Researcher: An exposed helical tyrosine marks this site on the HigA family addiction module antidote protein from Lactobacillaceae. We start with an antibody Fv, each chain numbered sequentially.

Target: MRKIPTTKIGEVLTDEFMKPLGISEDSLATKLNIPTDKVKSILQDNLVITPDLSARLGRLFGVSRNYFLKLQEDIIRRKTTDQL

Starting Fv: VH: EVQLVQSGAEVKKPGESLKISCKGSGYRIMFQWVGWVRQMPGKGLEWMGVIAPFDSNIRYSPSFQGQVTISADKSISTAYLQWSSLKASDTAMYYCARELFFNQDGQRISFIYVWGKGTTVTVSS VL: QSVLTQPPSASGTPGQRVTISCSGSSSKFGDDDFYWYQQLPGTAPKLFIYRDNERPSGVPDRFSGSKSGTSASLAISGLRSEDEADYYCAAWDDSLEEEVFGTGTKVTVL

Structure prediction before any mutation:
């Protein structure tokens, strides 16, 4: 039976943005001007994406300023659908 | 490990519509930029545009604005390139591609990371 | 202006060094990184050089890239018959917000 993998923001950031560009956690922290521990929390899905963080990530990765906010919302919506 | 599977070759007549597809392996391709590149027979590469399927953000080359429609259906991990009325000059190979963007200190980094194998489109009377 | 110009062809014998230039307007490409793609006959292009001088995994180290101002260069040292292909440079045009490919260079191995 079909199983749709659970999508996590940390996995998307790591696998679809950082790895192809060769960007480490420390490098991302520097480029976002935030502590490395905060980056680790984001990548572990232990931090809610704020509008400011989404705007910074969007500017950095060339996507819209609301991209990561919409991704977060979509993940919540998909979890609700899967649980039905 | 990302693979882009493009739809099969097309033989069409001028004035017909056409929609060709590019399906990513796995759902995550829809979180990336999917680009389209034209190569006319014996000619070079021409960037047509790019879509971020997740938020429907689309950018067209000025040369292709209004000439084609780029779209996506993220529920099936598929991007599309579409013509409403084909011309003989649309005869070409069309590649889809995963494109990466990164902005560092005011410098834009943009390149195509993964290429599909292409879809041949032939438009003749 | 929105053109990256390459020589239409370049050639060498096996073992030689072949260099391909790529030049564009300083007003449009002065700060951009340059990328290089190899297209073997009948196949899709493949990324060979990114960010001016970096190679993806699997690209031989005899391929190297460099940049000086708005000019980029691809060098193939120790030329081999399998290097016979079309080579395209590329860069982003910020003003038009589009990727621009170079005019292409056919490398022939004599």
């Amino acid at each position: 039976m079909r199983k749709i993998p659970t999508t996590k923001i940390g996995e998307v950031l790591t696998d679809e943005f950082m790895k192809p560009l060769g960007i480490s956690e420390d490098s991302l922290a520097t480029k976002l001007n935030i502590p490395t521990d905060k980056v680790k929390s984001i990548l572990q899905d232990n931090l809610v994406i704020t509008p400011d963080l989404s705007a910074r990530l969007g500017r950095l990765f060339g996507v819209s300023r609301n991209y990561f906010l919409k991704l977060q919302e979509d993940i919540i919506r998909r979890k609700t659908t899967d649980q039905l | 490990e990302v693979q882009l599977v493009q739809s099969g070759a097309e033989v069409k007549k001028p004035g017909e519509s056409l929609k060709i597809s590019c399906k990513g392996s796995g759902y995550r391709i829809m979180f990336q930029w999917v680009g389209w590149v034209r190569q006319m027979p014996g000619k070079g590469l021409e960037w047509m545009g790019v879509i971020a399927p997740f938020d429907s953000n689309i950018r067209y080359s000025p040369s292709f604005q209004g000439q084609v429609t780029i779209s996506a259906d993220k529920s099936i991990s598929t991007a599309y390139l579409q013509w409403s009325s084909l011309k003989a000059s649309d005869t070409a190979m069309y590649y889809c591609a995963r494109e990466l963007f990164f902005n560092q200190d005011g410098q834009r980094i943009s390149f195509i990371y993964v290429w599909g194998k292409g879809t041949t489109v032939t438009v003749s009377s | 202006q929105s053109v990256l110009t390459q020589p239409p062809s370049a050639s060498g014998t096996p073992g030689q060094r072949v260099t391909i230039s790529c030049s564009g307007s300083s007003s449009k490409f002065g700060d951009d990184d340059f990328y290089w793609y190899q297209q073997l006959p009948g196949t899709a292009p493949k990324l060979f050089i990114y960010r001016d001088n970096e190679r993806p995994s699997g690209v031989p180290d005899r391929f190297s890239g460099s940049k000086s101002g708005t000019s980029a260069s691809l060098a193939i040292s120790g030329l081999r018959s399998e290097d016979e292909a079309d080579y395209y440079c590329a860069a982003w045009d910020d003003s038009l917000e589009e990727e621009v490919f170079g005019t292409g260079t056919k490398v022939t191995v004599l």

Modeller: That is target Tyr67. Every structure and outcome here is computed, not measured.

Researcher: Round one is heavy Y27M, D55Y and L100I. Tyr27 hydrogen-bonds to target Arg78, Asp55 to Ser64, and Leu100 rests on Pro20 and Leu21. Would this variant improve our hit?

Modeller: No, a predicted setback. It cannot be placed reliably, though removing two hydrogen-bonding groups may contribute.

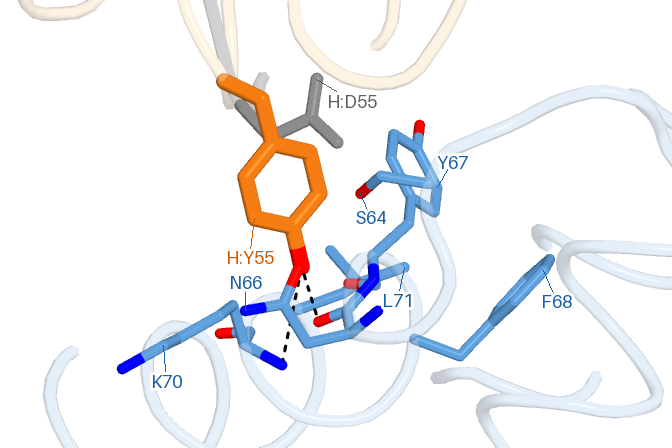
Heavy D55Y near target Ser64 and Tyr67, with the old side chain gray, the new orange and target residues blue. In every panel, a dashed line is a polar contact in that particular model; the text follows the consensus of the predictions, so the two can differ.

Researcher: What's the verdict on heavy D55E, F102V and N103A? Asp55 bonds to target Ser64, Phe102 touches Leu21, Ile23, Lys31, Leu60 and Phe61, and Asn103 bonds to the backbone of Arg59 and Leu60.

Modeller: Indifferent: no real predicted change, so the starting design stays. Glu55 keeps its bond, and Ala103 keeps the Leu60 bond, which needs no side chain. Val102 reaches only Leu21, a loss with no evident cost.

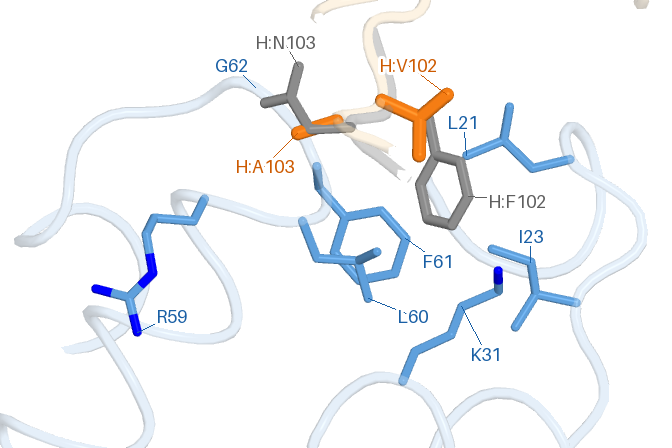
Heavy F102V and N103A near target Leu21, Arg59 and Leu60.

Researcher: Are heavy L100A, F101L and F102Q likely to hurt? Leu100 and Phe102 cover the greasy patch around target Leu21, which Phe101 only grazes.

Modeller: No, predicted binding stays about level, and the incumbent remains. The pose shifts, with all three meeting target Gly62 and Gln102 bonding to Val63's backbone. New contacts may offset the old.

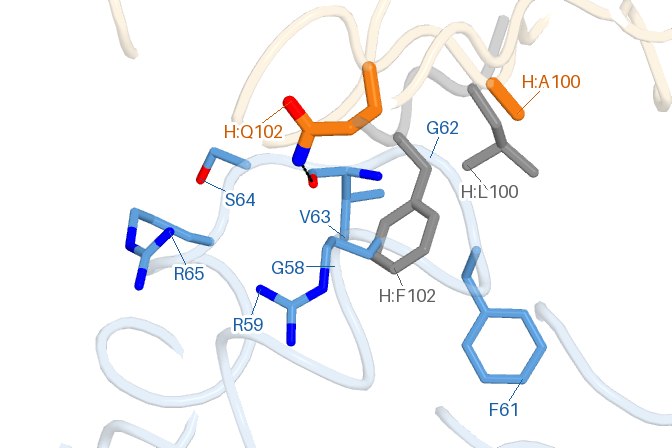
Heavy F102Q and L100A near target Gly62 and Val63, with the old binder laid onto the new pose.

Researcher: Heavy Phe31 touches target Thr7, Val12 and Leu71, with a backbone bond to Tyr67, while Phe111 touches Leu21. True or false: F31Y with F111L outperforms the incumbent.

Modeller: True, as predicted, and both carry forward. Tyr31 keeps all but Thr7, Leu111 adds Pro20, and heavy Leu100 reaches Phe17. The smaller leucine may let the loop settle closer, but neither mutation is isolated.

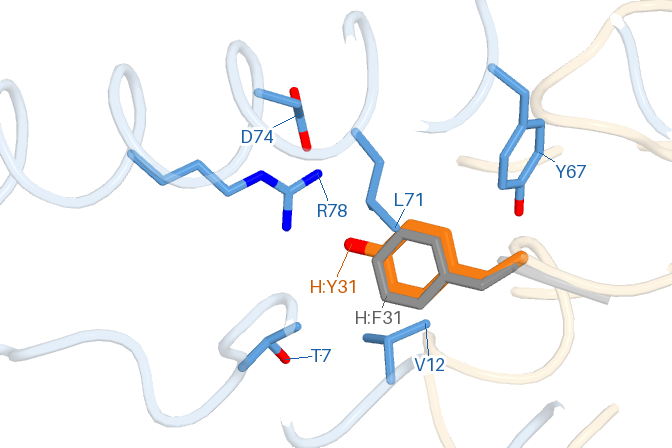
Heavy F31Y near target Val12, Tyr67 and Leu71.

Researcher: Would heavy R28D, I29L and L111I be an improvement? Arg28 forms salt bridges with target Glu11, Asp15 and Glu16, Ile29 has no steady contact, and Leu111 covers Pro20 and Leu21.

Modeller: No, a modelled setback. Asp28 pairs with target Arg78 but sits near like-charged Asp74, and Ile111 loses Pro20. Abandoning the acidic cluster probably costs binding.

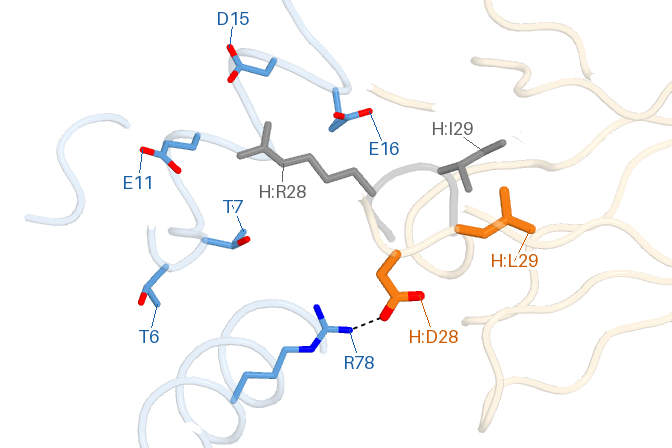
Heavy R28D and I29L near target Glu11, Asp15, Glu16 and Arg78.

Researcher: And the verdict on heavy Y31D, L100M and Y113V? Tyr31 lies against target Val12 and Leu71, Leu100 against Phe17, Pro20 and Leu21, and Tyr113 against Pro20.

Modeller: Unfavorable: far weaker predicted binding, with no trustworthy pose. Burying a carboxylate among hydrophobic side chains is a plausible cause.

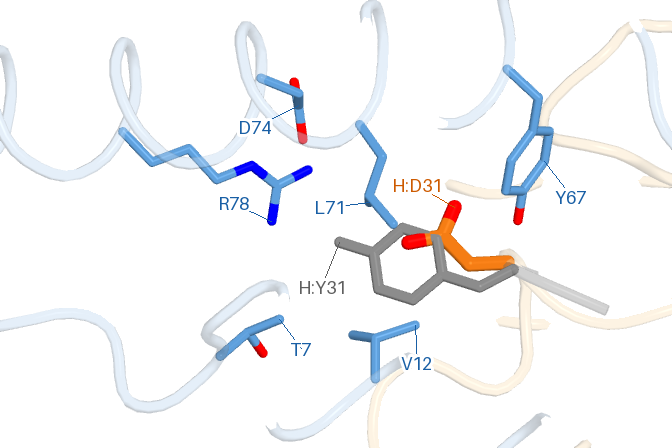
Heavy Y31D near target Val12 and Leu71, with the variant laid onto the earlier pose.

Researcher: Would heavy F54M, R98H and N103D hurt? Phe54 spans target Tyr67, Lys70, Leu71 and Asp74, Arg98 pairs with Glu16, and Asn103 bonds to the backbone of Arg59 and Leu60.

Modeller: Yes, badly, in the prediction, and placement becomes uncertain. Methionine lacks the broad ring, and histidine is short and mostly neutral, so either could matter.

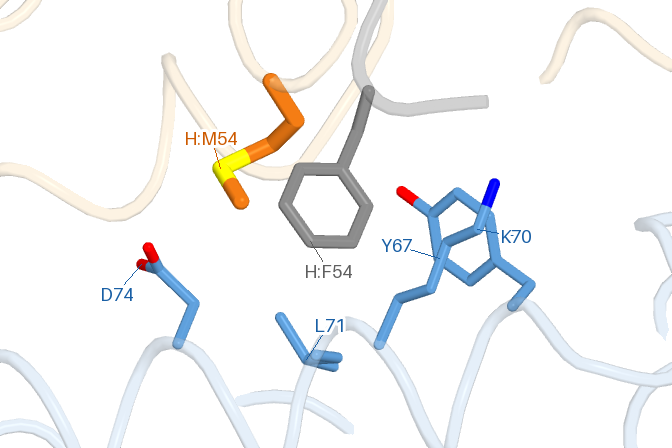
Heavy F54M near target Tyr67, Lys70, Leu71 and Asp74.

Researcher: Heavy Gln32 hydrogen-bonds to target Glu16, while Leu111 and Tyr113 share Pro20. True or false: Q32H, L111F and Y113I beat the incumbent.

Modeller: False, they are expected to underperform greatly. No dependable complex emerges to explain why, though they undo the carried-forward leucine and remove a ring from the proline.

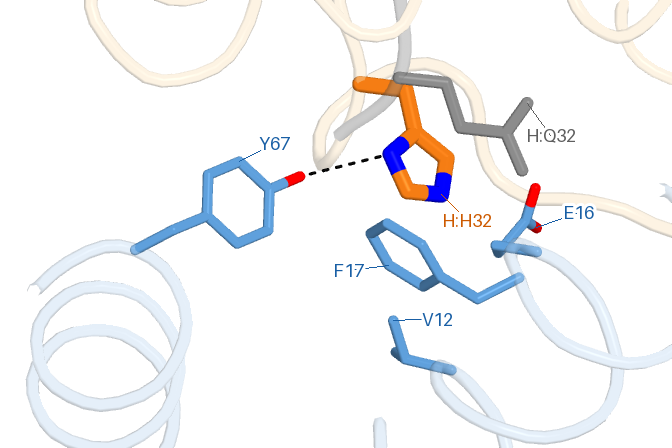
Heavy Q32H near target Glu16 and Phe17.

Researcher: Would swapping in heavy D55S and Q104G help? Asp55 now bonds to target Ser64 and pairs with Lys70, and Gln104 leans on Lys31.

Modeller: No, a large predicted setback, with the pose unresolved. Serine cannot supply the charge, and glycine may loosen the loop.

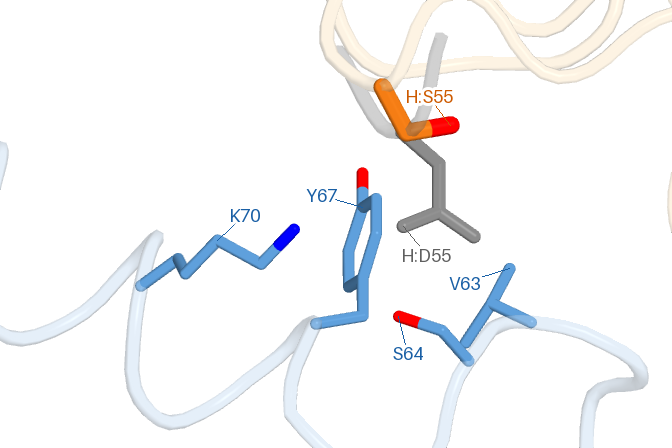
Heavy D55S near target Ser64 and Lys70, with the variant laid onto the earlier pose.

Researcher: How do heavy R28N and Q104D fare? Arg28 engages the target's three acids, and Gln104 touches Lys31.

Modeller: Unfavorably: weaker computed binding. Asp104 gains a salt bridge to Lys31, but Asn28 merely touches Ile4, and heavy Tyr27 loses its packing with Arg78. Again, the positive charge at 28 seems to be missed.

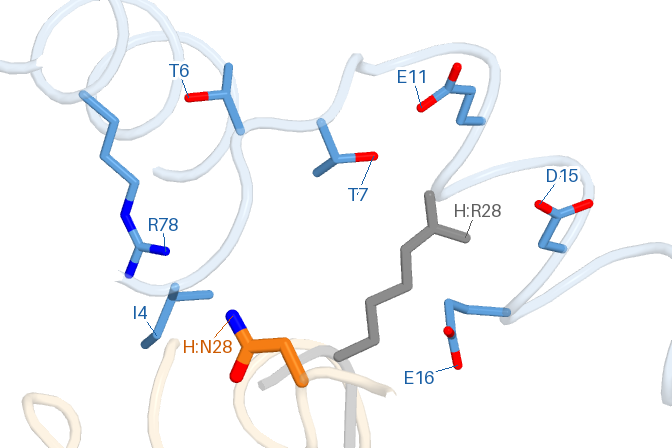
Heavy R28N near target Ile4, Glu11, Asp15 and Glu16.

Researcher: Are heavy Y27I and Y113F likely to hurt? Tyr27 bonds to target Arg78, and Tyr113 rests on Pro20.

Modeller: Yes, the predicted loss is large, and no convincing pose remains. Both hydroxyls go, along with one ring, but the cause is unresolved.

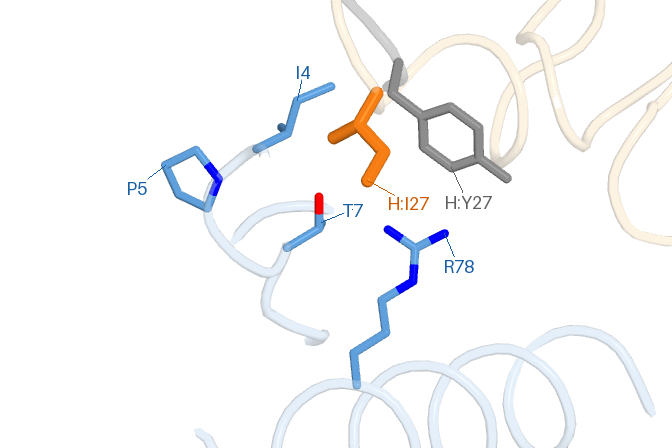
Heavy Y27I near target Ile4 and Arg78.

Researcher: Heavy Tyr31 touches target Val12 and Leu71, Gln32 bonds to Glu16, and Trp33 touches Val63. True or false: Y31V, Q32N and W33L outperform the incumbent.

Modeller: True, by prediction, so this becomes the incumbent. Val31 keeps the old contacts and adds Glu16, while Asn32 and Leu33 only brush the target. Heavy Tyr27 gains Thr7, Ile75 and a bond to Asp74, so a slimmer loop may seat differently.

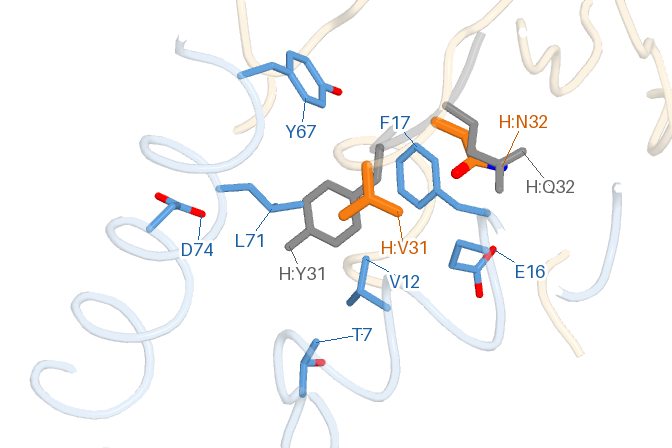
Heavy Y31V and Q32N near target Val12, Glu16 and Leu71.

Researcher: Would heavy V31Y, N57D and L100A improve on that? Val31 touches target Val12, Glu16 and Leu71, Asn57 nothing steadily, and Leu100 touches Phe17, Pro20 and Leu21.

Modeller: Yes, a predicted improvement, and all three carry forward. Tyr31 adds Thr7, Asp57 meets Ser64, and Ala100 keeps only Leu21. Heavy Tyr27 loses its recent gains, but Asp105 pairs with target Lys31, and Asn32 reaches Phe17 and takes over the backbone bond to Tyr67. Alanine may make room for that.

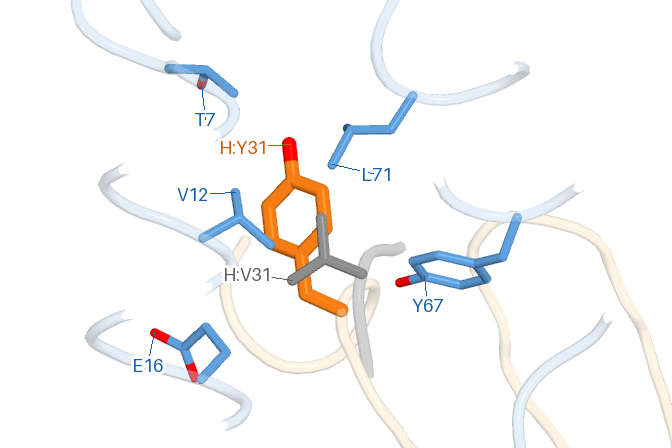
Heavy V31Y near target Thr7, Val12, Glu16 and Leu71.

Researcher: What's the verdict on heavy Y31M, L33F and L111I? Tyr31 spans target Thr7, Val12, Glu16 and Leu71, Leu33 skims Gly62 and Val63, and Leu111 touches Leu21.

Modeller: Unfavorable: weaker modelled binding. Phe33 meets Gly62 and Val63 more fully and Ile111 keeps Leu21, but Met31 loses Thr7 and Glu16. Heavy Asp105's salt bridge also goes, so the losses probably outweigh the gains.

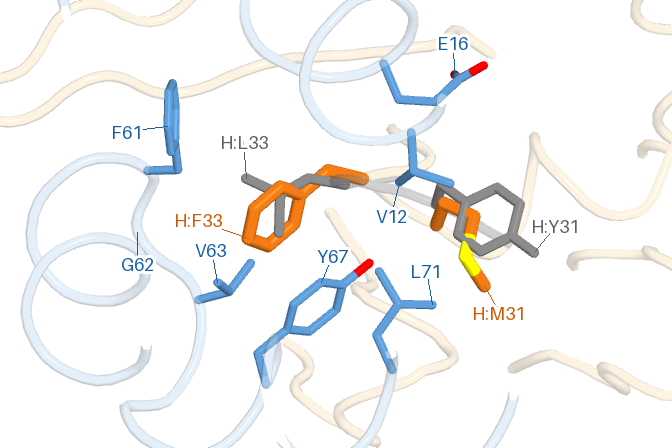
Heavy Y31M and L33F near target Val12, Gly62, Val63 and Leu71.

Researcher: Would heavy Y27L, L33S and A100I hurt? Tyr27 touches target Ile4, Leu33 skims Gly62 and Val63, and Ala100 touches Leu21.

Modeller: Yes, predicted binding falls sharply. Leu27 adds Arg78, Ile100 adds Phe17, and Ser33 loses contact. Heavy Tyr31 leaves Glu16, Phe101 leaves Gly62, and Asn32 loses its Tyr67 bond. These changes hardly explain so large a drop.

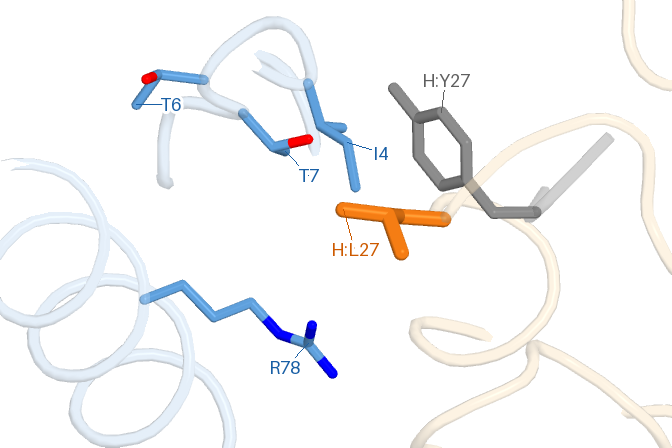
Heavy Y27L near target Ile4 and Arg78.

Researcher: Which design comes out best?

Modeller: Round thirteen's, predicted to bind far better than the start, with heavy F31Y, Q32N, W33L, N57D, L100A and F111L.

Its sequence: VH: EVQLVQSGAEVKKPGESLKISCKGSGYRIMYNLVGWVRQMPGKGLEWMGVIAPFDSDIRYSPSFQGQVTISADKSISTAYLQWSSLKASDTAMYYCAREAFFNQDGQRISLIYVWGKGTTVTVSS VL: QSVLTQPPSASGTPGQRVTISCSGSSSKFGDDDFYWYQQLPGTAPKLFIYRDNERPSGVPDRFSGSKSGTSASLAISGLRSEDEADYYCAAWDDSLEEEVFGTGTKVTVL

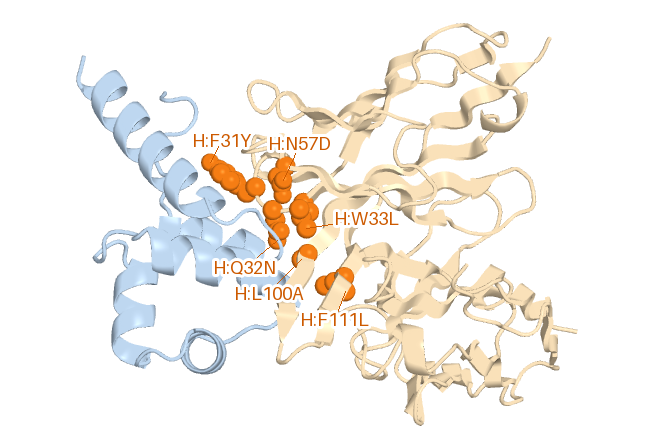
The final complex, target pale blue and binder pale orange, with side chains that differ from the start as orange spheres.

Researcher: What does this target want?

Modeller: The predictions favor heavy Arg28 and Arg98 facing the target's acids around Glu16, an uncharged tyrosine or valine at heavy 31 against Val12 and Leu71, and heavy Phe54 with an acid at 55 beside Tyr67 and Ser64. Heavy Leu111 and a small Ala100 suit target Leu21, while heavy Asp105 complements Lys31. Heavy Phe102 makes broad contact yet appears replaceable, and the light chain contributes only Arg51's bond to the target's Leu21 backbone.

They disfavor removing the charge at heavy 28 or 55, an acid at 31, isoleucine at 111, and replacing Tyr27 or Tyr113. Since mutations always come in groups, each preference is an inference.